A phenylalanine on a loop of the target, next to a proline, offers a binder an aromatic ring to pack around, while nearby strands present a patch of nonpolar side chains. The target is a DUF2808 domain-containing protein from Cyanobacteriota, and the binder is a nanobody. However plausible they seem, all structures and binding effects described here are computed, not measured.

Target sequence: MSRVSLLPMRRTLGWSIAACLLVTTVFAPSAAADTRKTFCHLNVKTPVLKKTQNSAKCQFSQFQGNAYVVMYPASRSPLEFQFPVAQQGLTYQRANYEEGVKFTTPFLTLKVFWADPGTDRKF

Starting nanobody: QLQLVESGGGLVQAGGSMRLSCAASRNINNYAMGWHRQAPGKQRELVAKISSGGTDYADSVKGRFTISRDNTKNTVYLQMNSLKVEDTAVYYCAALDLKTYQAYWGQGTQVTVSS

The two are predicted to dock like this:
């Protein structure tokens, strides 16, 4: 129920006109079709904190190249990350592997594994 | 939503100095702040970062650049001395919310260093 508000329809084509046309979608269950249950490893890099934040179950969704990750750490609220395709190579880098995908920003590295990696990190 | 606005860029001769400012739309105490740059045809790279516990710099700018912040003005600065042609880039302010790990970016300011 709380995820019904997530609407992935996004374009810049004829910007103002395309945005108006997209408002008519009532319910977009196909956006959930690209959603996977995955396993995430988050490493936050700040001058103060060098700690790896968490390994936790996460949800990976993708629509038209835009990637979305929701981590579910124990004993805290979910962490949400967006990696819009328009920002790839600008504000983050994406590397794809057989075992998952890695997102790197100047402040953090988020690894998404398709299967539970345990303690064995392939990338 | 946190908004970041860079200013202070422009044209400067090699060996010169320039100060960039990044004004944040709210208090920045709980954010890690940073400056990044992107030269034509290159990937965006970290220049300097600052949080409540310290600073860090890219090797290429150590000793020449200084990041600082004024929390009462919600502003982060990048003092750039001994500028080189290789420092020519669009400079972006960035912030990381230390509670949620959401990142925010400014629109960038052009710095051009002429020989």
């Amino acid at each position: 129920m709380s995820r019904v508000s997530l609407l992935p329809m996004r374009r810049t084509l004829g910007w103002s006109i395309a945005a108006c046309l997209l408002v008519t979608t009532v319910f977009a269950p196909s956006a959930a079709a690209d959603t996977r249950k995955t396993f995430c490893h988050l490493n936050v890099k700040t001058p103060v904190l060098k700690k790896t934040q968490n390994s936790a179950k996460c949800q990976f969704s993708q629509f038209q190249g835009n990637a979305y990750v929701v981590m579910y750490p124990a004993s805290r609220s979910p962490l949400e990350f967006q990696f819009p395709v328009a920002q790839q190579g600008l504000t983050y880098q994406r590397a794809n592997y057989e075992e998952g995908v890695k997102f790197t920003t100047p402040f953090l590295t988020l690894k998404v594994f398709w299967a539970d990696p345990g303690t064995d990190r392939k990338f | 939503q946190l908004q970041l606005v860079e200013s202070g860029g422009g044209l400067v001769q090699a060996g010169g100095s320039m100060r960039l400012s990044c004004a944040a739309s709210r208090n920045i105490n709980n954010y890690a702040m940073g400056w990044h740059r992107q030269a034509p045809g290159k990937q965006r790279e970290l220049v300097a970062k600052i949080s409540s516990g310290g600073t860090d710099y890219a090797d290429s700018v150590k000793g020449r650049f200084t990041i600082s912040r004024d929390n009462t003005k919600n502003t982060v600065y990048l003092q750039m001395n001994s500028l080189k042609v290789e420092d020519t880039a669009v400079y972006y302010c960035a912030a990381l919310d230390l509670k949620t790990y959401q990142a925010y970016w400014g629109q960038g300011t052009q710095v051009t260093v002429s020989s």

Residues are numbered sequentially along each chain, not by an antibody scheme. The loop phenylalanine is target Phe107, contacted by binder Ala32 in CDR1 and Ala94 and Leu96 in CDR3. Framework residues His36 and Trp105 rest against target Pro106, CDR2 meets target Pro47, and the middle of CDR3 reaches the strands. Each candidate is made from the template, meaning the best design so far.

The first candidate carries Y101R, replacing a CDR3 tyrosine that lies against target Leu42, Val44, Leu79 and Phe81. Predicted affinity is much lower. No reliable bound structure emerges, but a charged side chain is probably a poor substitute for an aromatic ring on so nonpolar a surface.

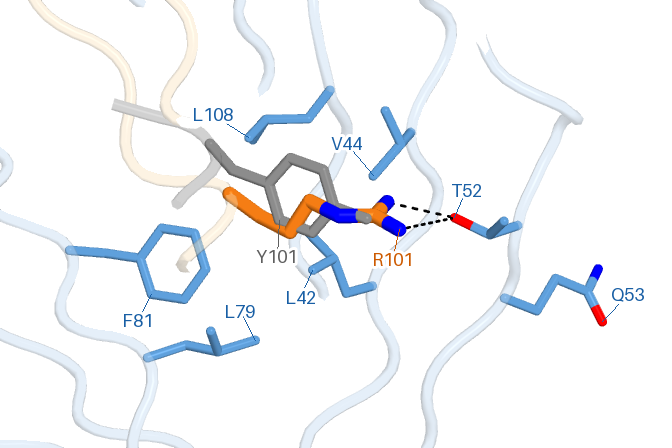
Y101R near target Leu42, Val44, Leu79 and Phe81, with the old side chain gray, the new one orange and target residues blue. Each close-up shows one of several predicted models, with close polar atoms joined by dashes; only those that persist from model to model count as bonds in the text.

Q102N shortens the neighboring glutamine, which hydrogen-bonds to the backbone of target Glu80. Predicted binding is reduced. The complex cannot be modelled with confidence, although asparagine, with the same amide but one methylene fewer, may simply fall short of that backbone.

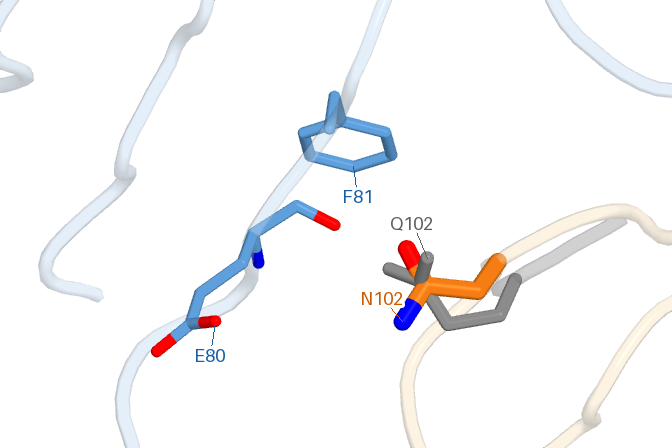
Q102N beside target Glu80 and Phe81.

A103E alters a CDR3 alanine that has no stable contact with the target. The substitution is expected to enhance affinity greatly. The glutamate hydrogen-bonds to target Thr105 and packs against Thr105 and Phe107, while binder Gln43 loses its hydrogen bond to target Gln93. The longer side chain apparently bridges a gap that alanine leaves open. This candidate becomes the template.

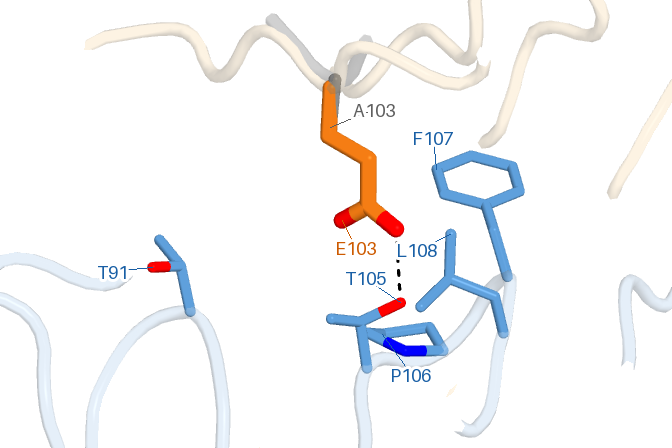
A103E with target Thr105, Pro106 and Phe107.

Y101W enlarges the ring facing target Leu42, Val44, Leu79 and Phe81. Predicted affinity falls sharply. Tryptophan keeps these partners and adds target Thr52, so the contacts alone do not explain the loss. The bulkier indole may fit the patch less comfortably.

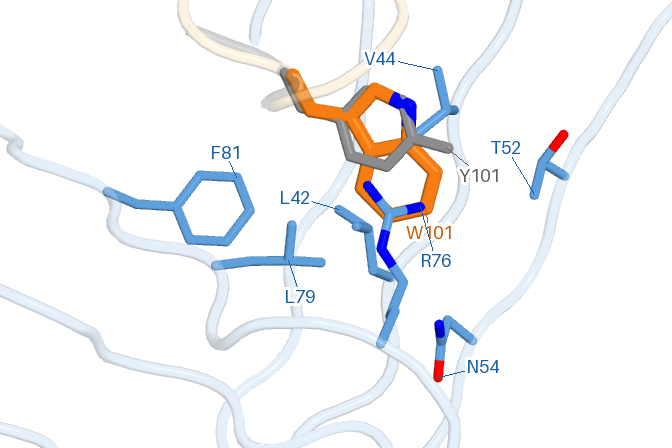
Y101W among target Leu42, Val44, Thr52, Leu79 and Phe81.

In L96N, an amide replaces the CDR3 leucine resting on target Phe107. Predicted affinity is lower. Asparagine still touches the ring, but a polar group is probably costlier to bury there. Elsewhere, the hydrogen bond from binder Arg44 to the backbone of target Leu90 disappears.

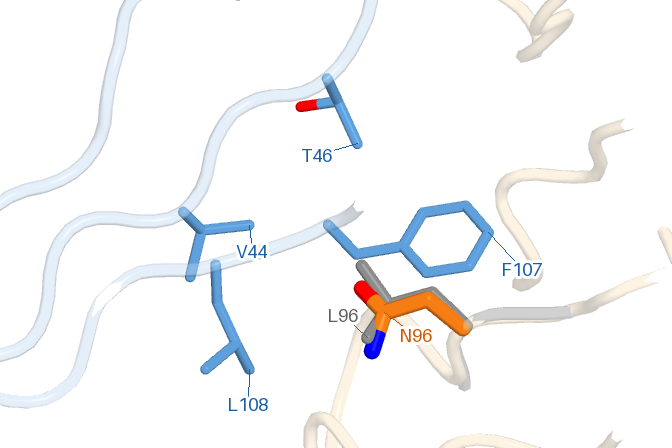
L96N near target Phe107 and Leu108.

The next candidate combines A95F and E103V in CDR3. Binder Ala95 only grazes target Phe107, whereas Glu103 packs against it and hydrogen-bonds to target Thr105. Predicted binding is strongly reduced. Phe95 remains marginal to the interface, and Val103 keeps the Phe107 contact but loses Thr105. Valine's lack of a polar tip is a plausible cause, though the two substitutions cannot be judged separately.

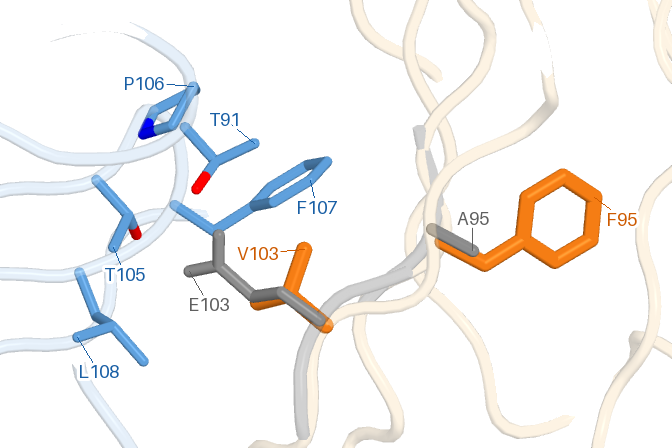
E103V and A95F with target Thr105 and Phe107.

S51L and Y101L put leucines in place of the CDR2 serine on target Pro47 and the tyrosine on the nonpolar patch. Together they are expected to reduce affinity greatly. The nanobody shifts: its Leu51 meets target Val48, its Leu101 retains only target Leu79 and Phe81, and its Lys99 backbone no longer bonds to target Arg76. Incomplete coverage of the patch and the shift may both contribute.

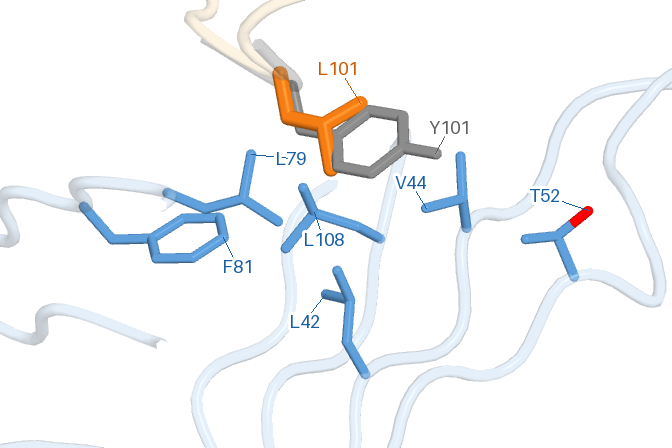
Y101L facing target Leu42, Val44, Leu79 and Phe81.

Y101T places a small, branched alcohol where tyrosine spans that same patch. Predicted affinity is far lower, and no dependable binding geometry is found. A hydroxyl seems to be of little use without the reach and surface of the ring.

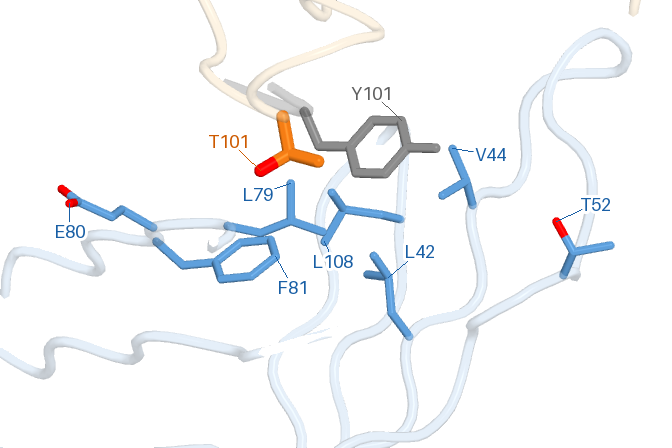
Y101T with target Leu42, Val44, Leu79 and Phe81.

I28V trims a CDR1 isoleucine that makes no lasting contact with the target. Predicted binding is essentially unchanged. Valine makes none either, as might be expected of a conservative change outside the interface, and the template keeps Ile28.

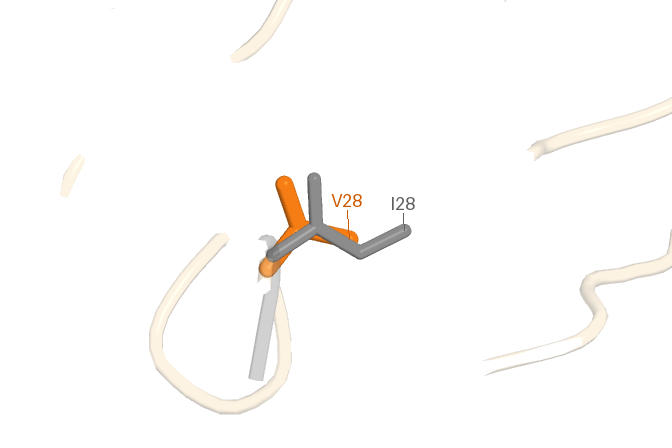
I28V, with no target residue near enough to be shown.

Another candidate pairs D97G with Y101L. Binder Asp97, in CDR3, has no consistent target partner, while Tyr101 covers the nonpolar patch. The pair is expected to reduce affinity. Gly97 gains no partner, and Leu101 again misses target Leu42 and Val44. Binder Leu98 now reaches target Val48, which might help explain why the loss is smaller than when Y101L accompanies S51L.

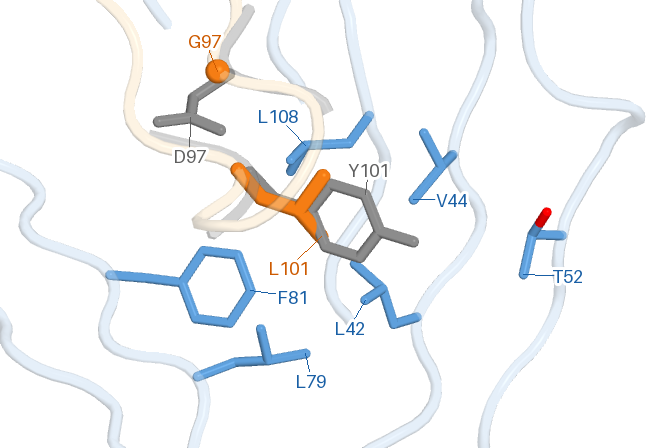
Y101L and D97G, with target Leu42, Val44, Leu79 and Phe81.

T55V exchanges a hydroxyl for a methyl group on a CDR2 residue that brushes target Pro47. Predicted affinity stays about the same. Valine is equally peripheral, which suggests that polarity matters little here, and the substitution is not retained.

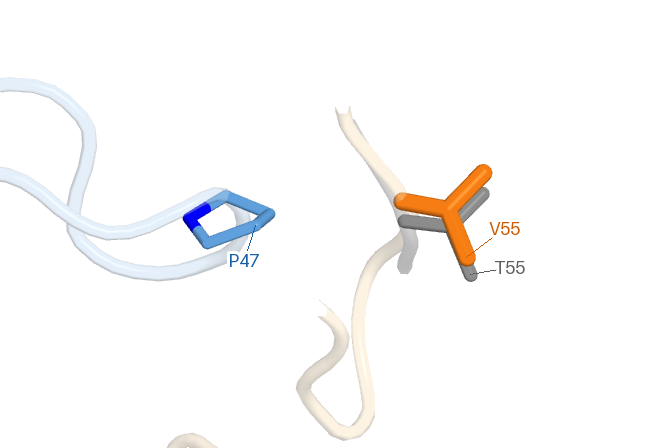
T55V beside target Pro47.

E103H puts an imidazole in place of the carboxylate by target Thr105 and Phe107. There is no appreciable change in predicted binding. Histidine preserves the hydrogen bond and packing with Thr105, and leans on target Leu108 instead of Phe107. Reaching Thr105 with a polar group thus appears more important than carrying a negative charge. Glu103 stays in the template.

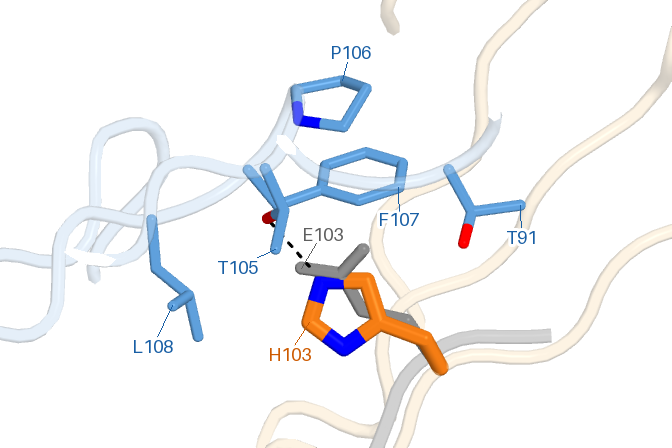
E103H with target Thr105, Phe107 and Leu108.

S51L and E103Y together enlarge the serine on target Pro47 and the glutamate on target Thr105 and Phe107. Predicted affinity is much lower. The modelled complex is too uncertain for new contacts to be assigned, and crowding at either position could be responsible.

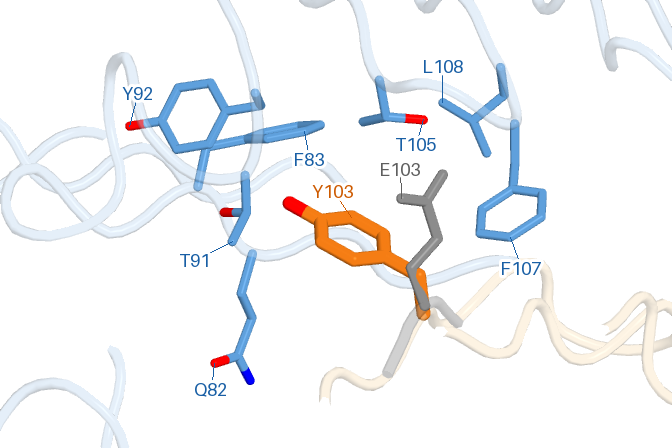
E103Y near target Thr91, Thr105 and Phe107.

G34L in CDR1 and T100P in CDR3 change residues that lightly touch target Phe107 and Leu79, respectively. Predicted binding is reduced. The nanobody docks differently, with its Leu34 against target Val48 and Phe107 and its Pro100 against target Glu80 and Gln82. Added bulk or proline's restricted backbone may disfavor the earlier arrangement, so new contacts need not mean a better interface.

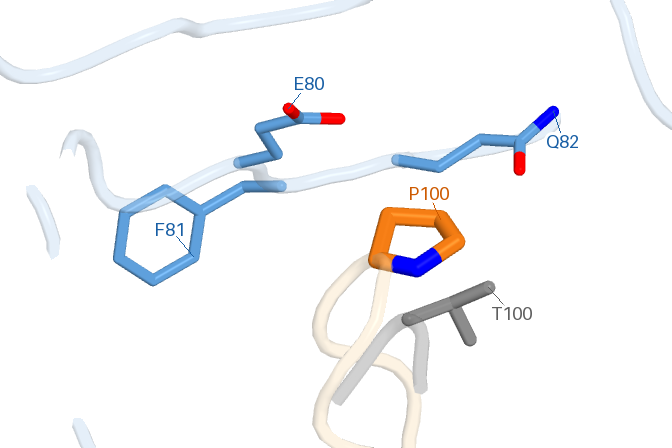
T100P near target Glu80, Phe81 and Gln82, with the previous binder superimposed on the new pose.

I50V shortens a CDR2 residue at the fringe of target Pro47, and the accompanying L96W enlarges the leucine on target Phe107. A large drop in predicted affinity follows, with no trustworthy model of the complex. Tryptophan may be too big for the space beside Phe107, but an effect of I50V cannot be excluded.

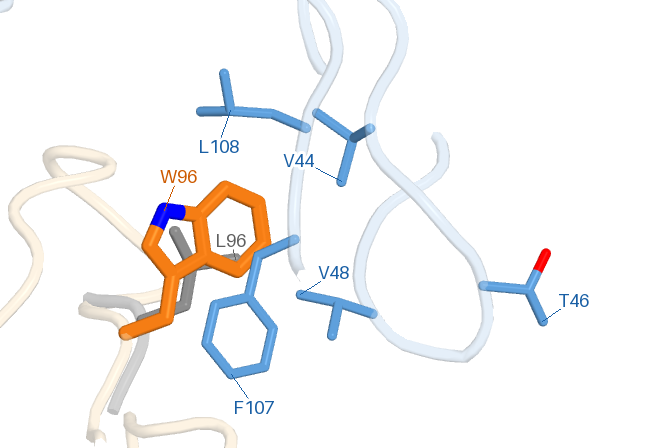
L96W among target Val44, Thr46, Phe107 and Leu108.

S52K and A94L replace a CDR2 serine with no regular target contact and a CDR3 alanine that touches target Phe107. Predicted affinity is much higher. Binder Lys52 finds no stable partner, while Leu94 covers both Pro106 and Phe107 of the target. In addition, binder Lys49 and Glu103 gain hydrogen bonds to the backbones of target Pro106 and Phe107, respectively, and binder Leu96 reaches target Leu108. Leucine plausibly fills spare room and seats the target loop more snugly, although neither substitution is tested alone. Both are carried forward.

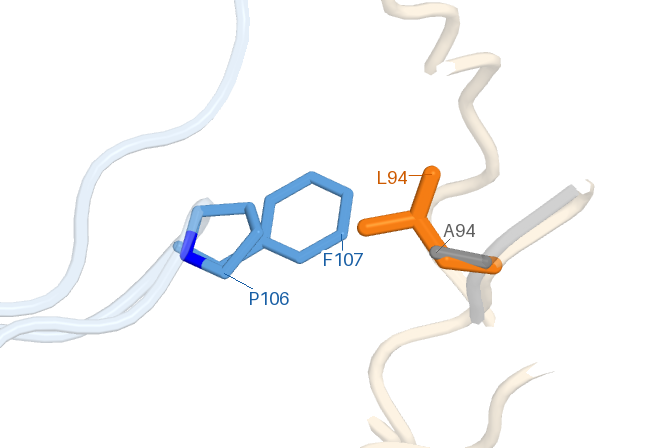
A94L against target Pro106 and Phe107.

The best design therefore carries S52K, A94L and A103E. Its interface is modelled with confidence, and its predicted binding is greatly improved over that of the starting nanobody.

Final sequence: QLQLVESGGGLVQAGGSMRLSCAASRNINNYAMGWHRQAPGKQRELVAKISKGGTDYADSVKGRFTISRDNTKNTVYLQMNSLKVEDTAVYYCLALDLKTYQEYWGQGTQVTVSS

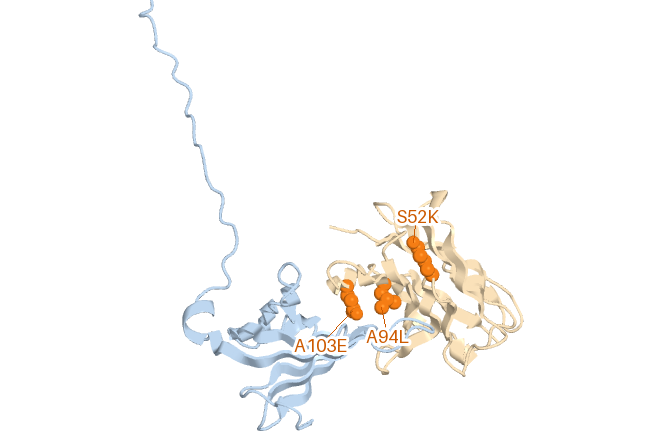
The final complex, with the target pale blue, the binder pale orange and the side chains changed by S52K, A94L and A103E as orange spheres.

The predictions favor a binder that encloses the target's Pro106 and Phe107 while covering the nonpolar strands nearby. Around the loop, they favor medium-sized aliphatic side chains at binder positions 94 and 96, supported by Ala32, His36, Lys49 and Trp105, with the caveat that Leu94 is seen only alongside Lys52. Binder position 103 suits a polar side chain long enough to hydrogen-bond to target Thr105, either glutamate or histidine. On the strands, tyrosine is preferred at binder position 101, and glutamine at 102 supplies the reach to the backbone of target Glu80.

The changes to avoid are those that lower predicted affinity: arginine, threonine or tryptophan at binder position 101, and asparagine at 96 or 102. Leucine at 51 or 101, tryptophan at 96, and valine or tyrosine at 103 are also suspect, though they appear only in paired substitutions. Conservative changes at peripheral positions 28 and 55 offer little. Overall, the models reward side chains that match the size and polarity of the space around the target loop while Tyr101 stays in place.